The target is a type II toxin-antitoxin system HicB family antitoxin from unclassified Candidatus Omnitrophota.

Target sequence: MKPENLVRLTVQFLQEGDTIVAYCPSLDLSAQGASLEDAKKAFQETFELFIEELNKAGKLEDVLEECGWRKAEMPNTKNGSPRWMPPRYIGNLEEEFSIPV

Starting nanobody, numbered sequentially like the target: QVQLVESGGGLVQAGGSLTLSCVASGRAQVLNGLGWFRQAPGKEREFVAAIRKLGGSTNYADSVKGRFTISRDDAKNTVYLQMNSLKPEETAVYYCAAGLMPLRYGLPSDVDYWGQGTQVTVSS

Co-folded model of the target and the binder:
């Protein structure tokens, strides 16, 4: 059964020692795995549990707002489910920057 | 569900050191902040220290900066509080605290899960 409010999220993958970290900036949420595939699976599982725990705590909407999400101005579900939109991902930059040593 | 179990409390003389530990179990992967609060008799529970899951950034109450160090071991789902140069006024029950979000503001209302507490007593 599909959720009523599907959203598109960006997940970044970072090497941290022998571990791959999956990081979602729009939720400040991370998970880890020993491989890219393990990190992807861990992130999906962590996301589902994280949303569930936030909802059970009554904190879901407050946390989404704190992370920059906005509620949709137009209704897009008939069952009254809120439509939350994450910050729009528009790109990334890779350039050389210096740091003091 | 998340459970937090503290250990390492006890009696120590002023100027002494103590290390607290807290093991997180259950759905611990959902936690993005871990930290410590304390409550002296007759006072409100107050923030001591917190550590963010990603990047490991830390924040401390002004009263403990430079003397206390928070750290974590992700493999063991454990957070530590190293307490040095302890003062008698730091006698309190110390509570492990965890949040679904990082504990950035040091407010008890930011905490989603609490441990049972461990007594720390600092004698003069």

All structures here are computed models of the binder with its target, and every binding outcome is a prediction, not a measurement.

## P102S+Y105L+D110P

The starting nanobody is the first reference. Three of its CDR3 residues change: Pro102, Tyr105 and Asp110, which only graze target Asp28, Glu66 and Lys59, respectively. The variant is predicted to bind more weakly and has no reliable pose. Removing one proline and adding another may disturb the loop's shape, though no single mutation can be blamed.

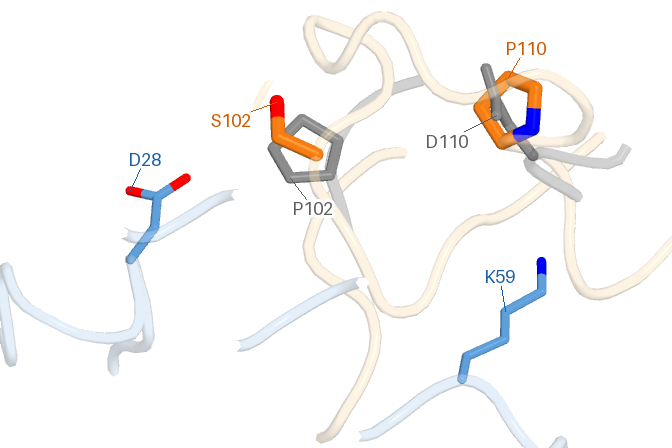
P102S and D110P are shown near target Asp28 and Lys59, with old side chains in gray, new ones in orange and target residues in blue. Only one of the repeated predictions is pictured each time, with dashes for its possible hydrogen bonds; the text goes by what most predictions agree on, which may be fewer bonds.

## N32L+Y105M+S109Y

Binder Asn32, in CDR1, lightly touches target Asp28, Leu29, Ser30 and Phe50. In CDR3, Tyr105 brushes target Glu66 and Ser109 brushes target Lys59. Computed binding goes down, and the model cannot place the binder with confidence. Residues with little direct contact may still support the binding loops.

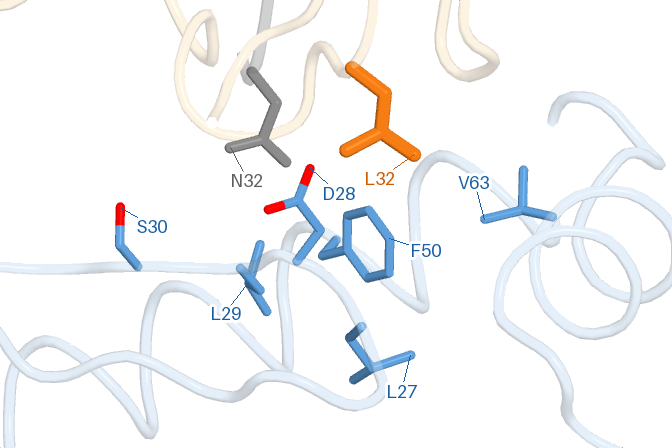
N32L is shown with target Asp28, Leu29, Ser30 and Phe50.

## P102D

Binder Pro102, at the fringe of target Asp28, now changes alone. The mutation is predicted to be beneficial, and this variant becomes the reference. Asp102 sits near the like charge of Asp28, so its own contact does not explain the gain. In this design, binder Asn32 hydrogen-bonds to the Asp28 backbone, which hints at a small rearrangement nearby.

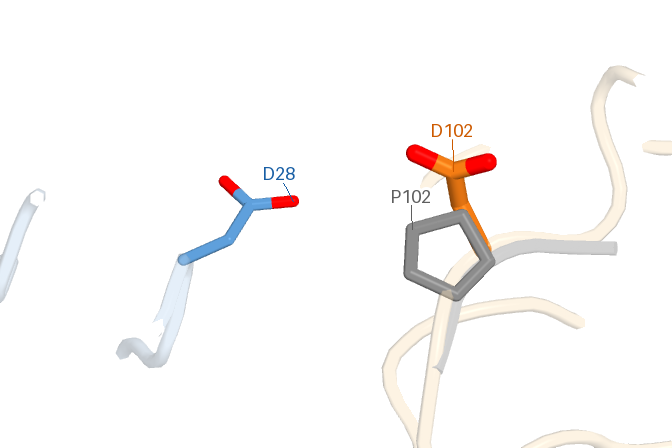
P102D is shown beside target Asp28.

## V30M+K53T+D112W

Binder Val30 in CDR1 packs against target Leu49 and Phe50, Lys53 in CDR2 hydrogen-bonds to the backbone of target Ser30, and Asp112 in CDR3 forms a salt bridge with target Lys59. The variant ranks far worse, with no dependable pose. Threonine probably falls short of Ser30, tryptophan cannot form the salt bridge, and methionine may crowd the helix, but these effects cannot be separated.

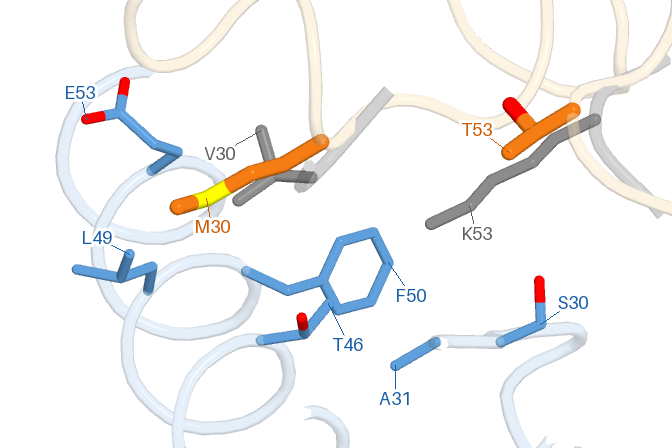
V30M and K53T are laid onto the earlier design's pose, with target Ser30, Leu49 and Phe50.

## N32I+D112E+Y113F

Binder Asn32 hydrogen-bonds to the backbone of target Asp28, Asp112 pairs with target Lys59, and Tyr113 in CDR3 hydrogen-bonds to target Glu53. Replacing all three is expected to reduce affinity sharply, and the complex becomes uncertain. Isoleucine and phenylalanine lack the polar groups for those hydrogen bonds. Glutamate keeps the charge with a longer reach, and its own effect is unknown.

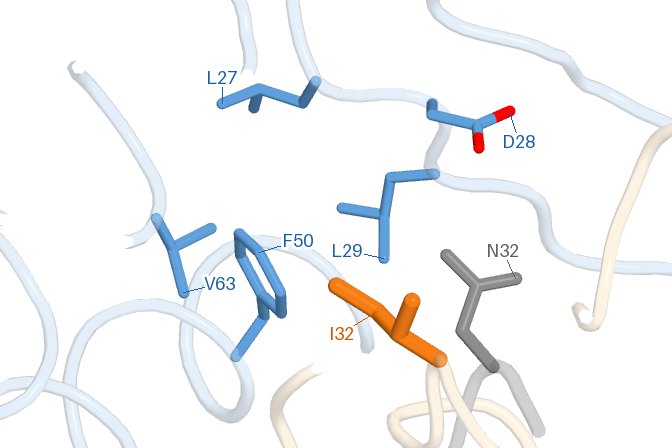
N32I is shown with target Leu27, Asp28, Leu29 and Phe50.

## L54P+L100R+D112V

Binder Leu54 in CDR2 rests on target Tyr23. Binder Leu100 in CDR3 lies against Phe50, Glu53 and Leu54 of a target helix, while Asp112 holds target Lys59. Computed binding drops steeply, and no trustworthy pose emerges. Plausible costs include a proline constraining CDR2, a charge entering a largely hydrophobic site and the missing salt bridge.

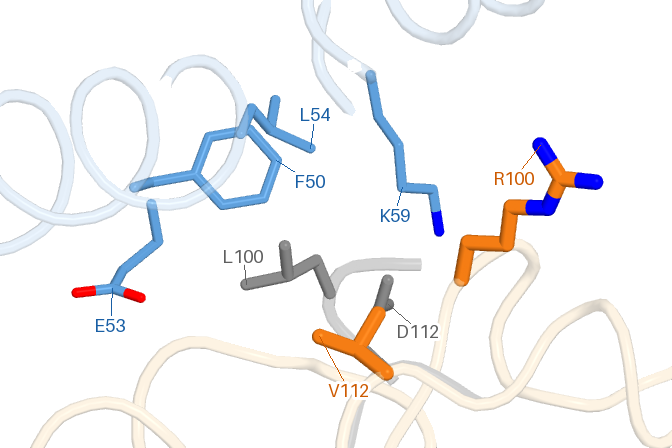
L100R and D112V are laid onto the earlier design's pose, with target Phe50, Glu53, Leu54 and Lys59.

## L100F

Only binder Leu100 changes, at its site on target Phe50, Glu53 and Leu54. The variant is predicted to bind more weakly. Phe100 keeps those partners and reaches target Ala57 and Lys59, and binder Met101 gains target Glu66 and Cys67. However, binder Tyr113 loses its hydrogen bond to Glu53. In this setting, the extra packing may not repay that loss.

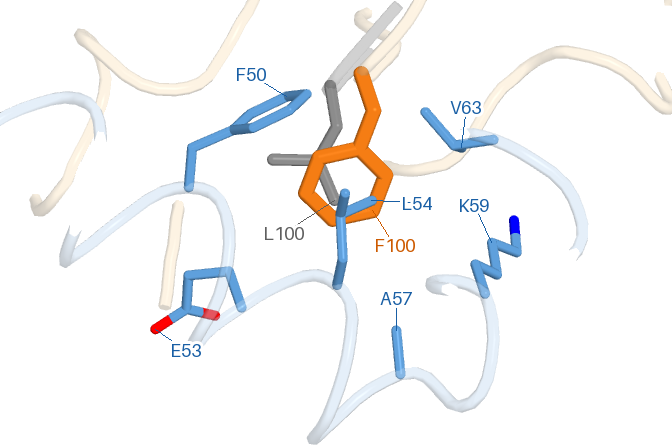
L100F is shown with target Phe50, Glu53, Leu54, Ala57 and Lys59.

## M101L

In the reference, binder Met101 in CDR3 packs against Val63 on a target helix. Leucine here is predicted to be deleterious. It still touches Val63, so the contacts offer no clear explanation. Methionine's longer, unbranched side chain may simply fit this surface more closely.

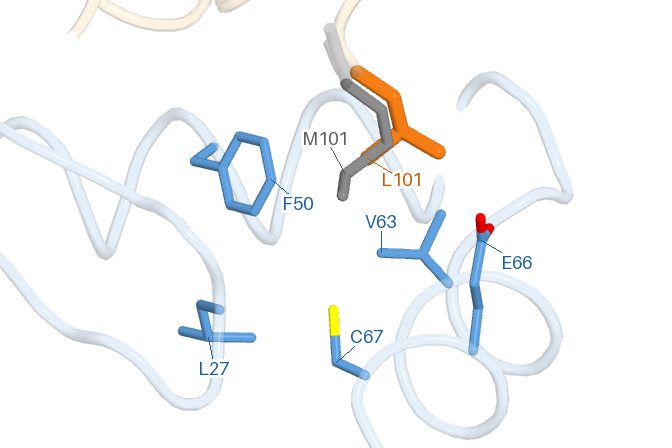
M101L is shown with target Phe50, Val63, Glu66 and Cys67.

## D112N

Binder Asp112 both lies against target Lys59 and forms a salt bridge with it. Asparagine keeps nearly the same shape without the charge. The variant is predicted to bind much more weakly and cannot be placed confidently. This isolated change suggests that the carboxylate matters, and that its loss may have contributed to the declines with tryptophan and valine here.

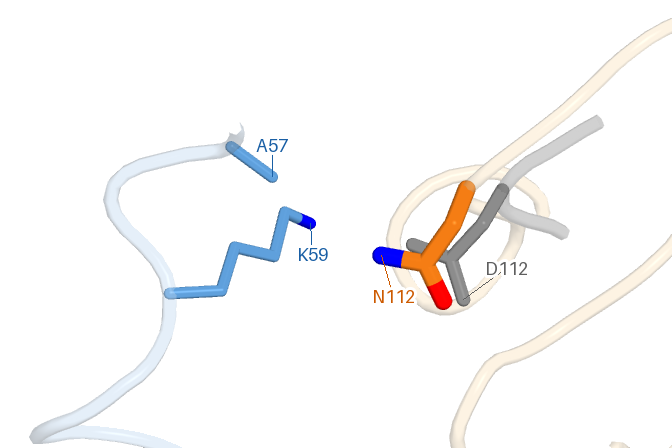
D112N is shown with target Ala57 and Lys59.

## L54I+D112Y+Y113K

Binder Leu54 contacts target Tyr23, while Asp112 and Tyr113 engage target Lys59 and Glu53, respectively. The combination ranks far worse, and its binding mode is unresolved. Losing the charge at binder position 112 could be enough to account for this, so the result says little about isoleucine at 54.

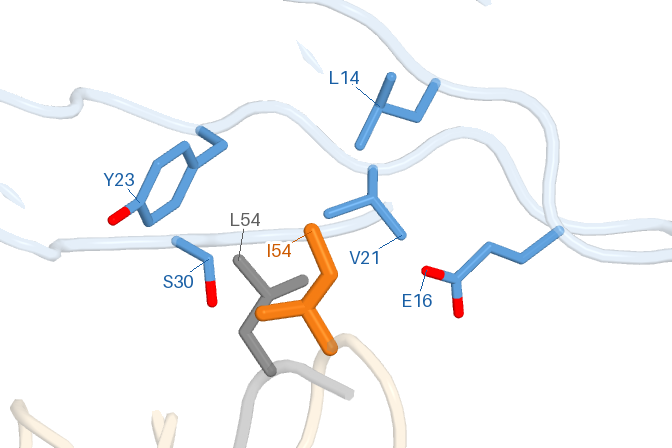
L54I is shown with target Leu14, Val21, Tyr23 and Ser30.

## Y113K

Binder Tyr113, the hydrogen-bond partner of target Glu53, becomes lysine with no other change. The mutation is expected to reduce affinity. Although lysine could in principle pair with glutamate, Lys113 makes no lasting target contact, and binder Gln29 in CDR1 loses its packing against target Leu49. A flexible charged chain apparently cannot stand in for the ring.

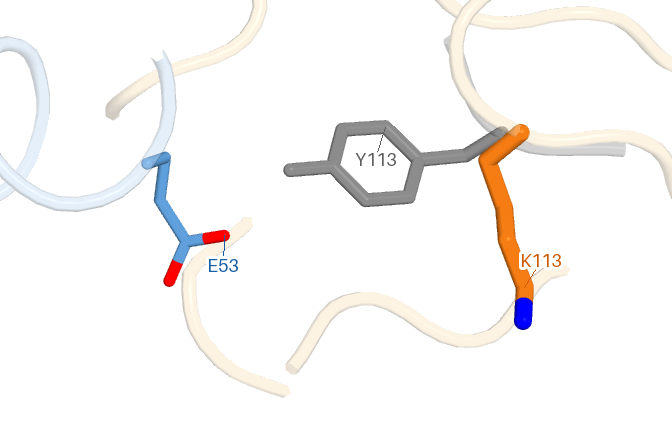
Y113K is shown near target Glu53.

## R27P+N32R+Y113S

Binder Arg27 in CDR1 lies along target Leu49 and Glu53 and forms salt bridges with Glu52 and Glu53, despite the nearby positive charge of target Lys56. Binder Asn32 and Tyr113 hydrogen-bond to the target's Asp28 backbone and Glu53, respectively. Computed binding goes down a long way, with no convincing pose. Two mutations remove partners of Glu53, and arginine may be too bulky at binder position 32.

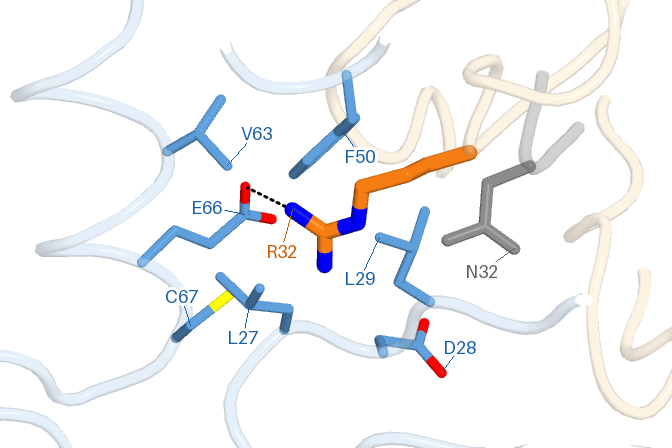
N32R is shown with target Asp28, Leu29, Phe50 and Glu66.

## R52F

Binder Arg52 in CDR2 forms a salt bridge with Asp28 on a target strand. Phenylalanine here is predicted to be strongly deleterious, and the model finds no secure placement. The ring offers neither charge nor hydrogen-bond donors to the carboxylate. Because the mutation stands alone, it points to Arg52 as a likely anchor.

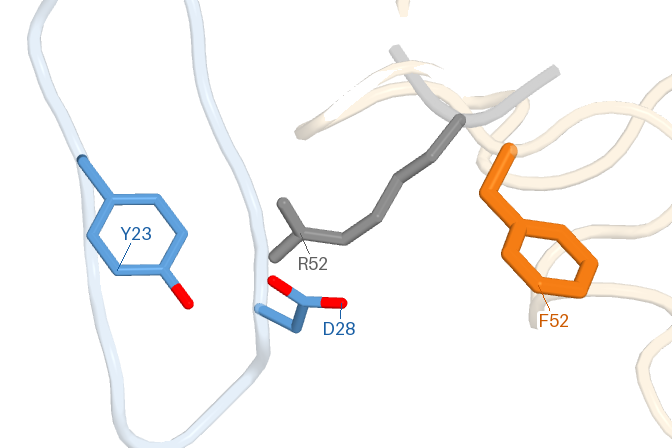
R52F is shown with target Tyr23 and Asp28.

## R27S+R52G+L54A

Three binder side chains shrink: Arg27, paired with target Glu52 and Glu53; Arg52, paired with target Asp28; and Leu54, resting on target Tyr23. The variant is expected to lose much of its affinity, and its pose is unreliable. Small residues probably cannot maintain these contacts. The result fits an important role for Arg52 but does not isolate Arg27 or Leu54.

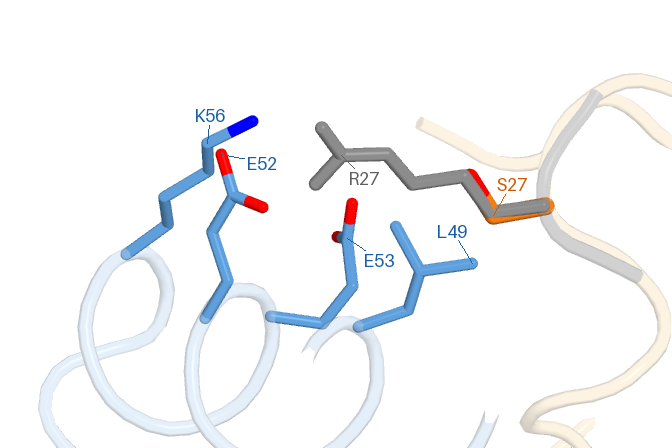
R27S is shown with target Leu49, Glu52, Glu53 and Lys56.

## L54F+G99A+L100F

Binder Leu54 touches target Tyr23, Gly99 in CDR3 has no persistent target contact, and Leu100 sits on target Phe50, Glu53 and Leu54. The variant is predicted to bind more tightly and becomes the reference, with Asp102 retained.

Binder Phe54 spreads across Leu14, Val21, Tyr23 and Ser30 on the target's strands. Phe100 again adds target Ala57 and Lys59, with the same new contacts for binder Met101 and the same lost hydrogen bond from Tyr113. Ala99 makes no steady contact, though it could stiffen the loop. Since L100F alone ranks worse, the gain appears to need one or both of its companions. The broader packing of Phe54 is a plausible contributor, but no variant isolates it.

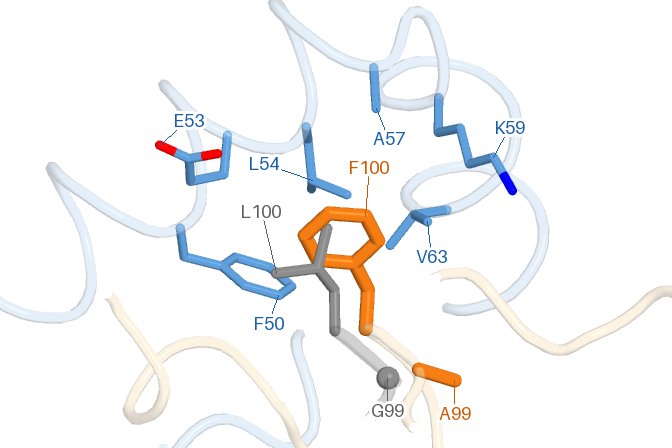
L100F and G99A are shown with target Phe50, Glu53, Leu54, Ala57 and Lys59.

## Y113V

In the new reference, binder Tyr113 only skims target Glu53. With valine in its place, computed binding goes down. Val113 has no stable target contact, and binder framework residue Gln1 trades its backbone hydrogen bond to Glu53 for packing. Together with Y113K, this suggests that tyrosine helps position its neighbors even without its own hydrogen bond.

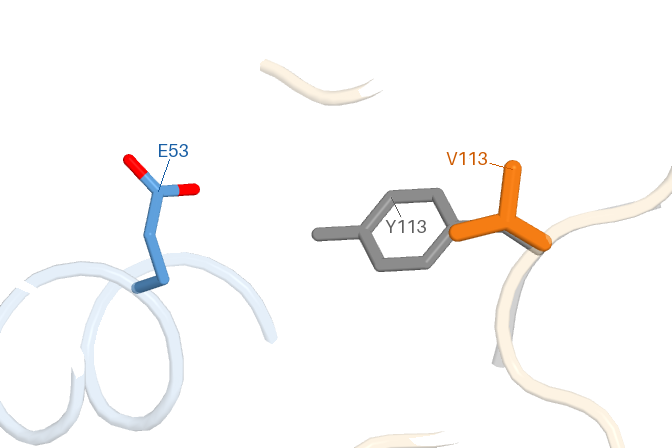
Y113V is shown near target Glu53.

## F54Y

Binder Phe54, which covers target Leu14, Val21, Tyr23 and Ser30, gains a hydroxyl group. The mutation is predicted to be neutral, so the reference keeps phenylalanine. Tyr54 packs against the same four residues, suggesting that the ring does the work and the hydroxyl adds little.

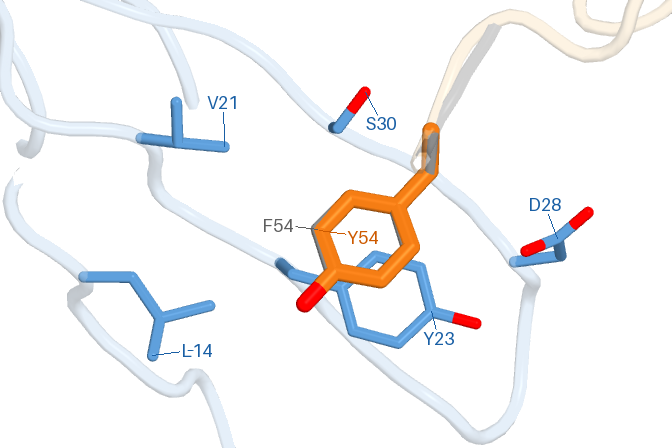
F54Y is shown with target Leu14, Val21, Tyr23 and Ser30.

## D102P

Binder Asp102, close to the like-charged target Asp28, returns to the original proline. This is expected to enhance affinity, and the variant becomes the reference. Pro102 only grazes Asp28, and binder Asn32 loses its hydrogen bond to that residue's backbone. Relief of charge repulsion may help, but the opposite mutation ranks better in the starting design. The preference therefore seems to depend on the changes at binder positions 54, 99 and 100, in a way the contacts do not explain.

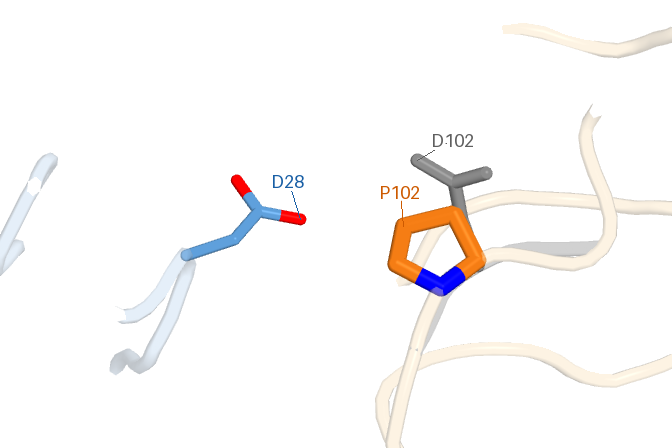
D102P is shown beside target Asp28.

## R104K

Binder Arg104 in CDR3 forms a salt bridge with target Asp28 in the starting design but hardly touches it in the current reference. With lysine, computed binding is essentially unchanged, and arginine stays. Lys104 makes only glancing contact with target Glu66. Either positive side chain seems acceptable at this now peripheral position.

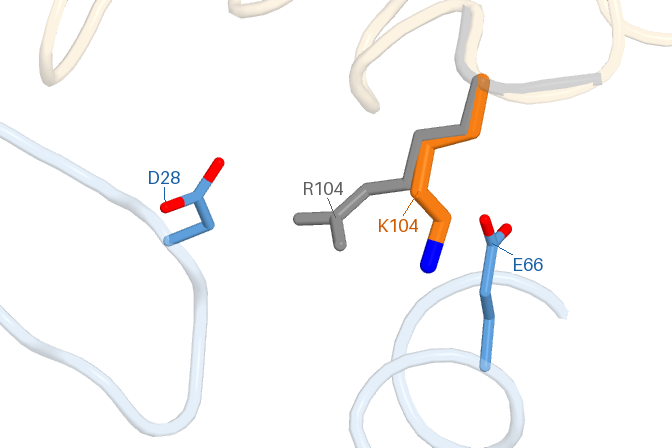
R104K is shown with target Asp28 and Glu66.

## What the predictions favor

The best design carries L54F+G99A+L100F, with proline restored at position 102. It ranks far better than the starting nanobody, and its modeled interface is moderately confident.

Its sequence is: QVQLVESGGGLVQAGGSLTLSCVASGRAQVLNGLGWFRQAPGKEREFVAAIRKFGGSTNYADSVKGRFTISRDDAKNTVYLQMNSLKPEETAVYYCAAAFMPLRYGLPSDVDYWGQGTQVTVSS

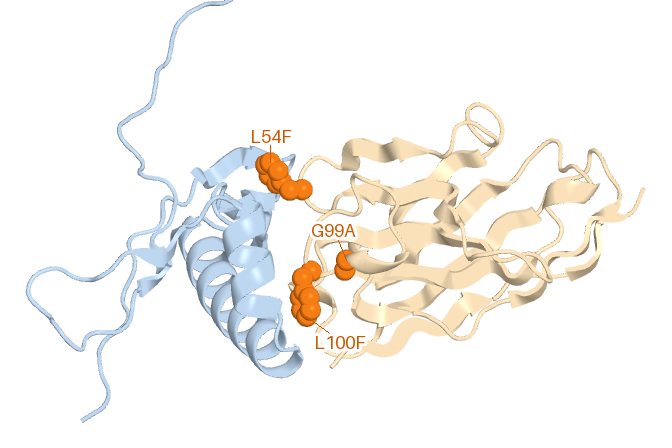
The whole final complex is shown with the target in pale blue, the binder in pale orange and the side chains that differ from the start as orange spheres.

The predictions most clearly favor two charge pairs: binder Arg52 with target Asp28, and binder Asp112 with target Lys59. A single uncharged replacement at either causes a large drop in computed binding. In the best design, Arg52 also hydrogen-bonds to target Tyr23. Binder Arg27 pairs with target Glu52 and Glu53, and binder Lys53 bonds to the target's Ser30 backbone, though neither is tested alone.

Hydrophobic packing carries much of the remaining interface. An aromatic ring at binder position 54, phenylalanine or tyrosine, suits the strand surface formed by target Leu14, Val21, Tyr23 and Ser30. On the helices, binder Gln29 and Val30 cover the area around target Leu49, Phe100 reaches from target Phe50 to Lys59, and Met101 lies against target Val63, Glu66 and Cys67. Phe100 is favored only in the company of Phe54 and Ala99.

The models argue against removing either key charge, replacing Met101 with leucine, or exchanging Tyr113 for lysine or valine. They also caution against judging a residue by its contacts alone: binder Tyr113 matters while making little contact, and the preferred residue at binder position 102 changes with the rest of the design.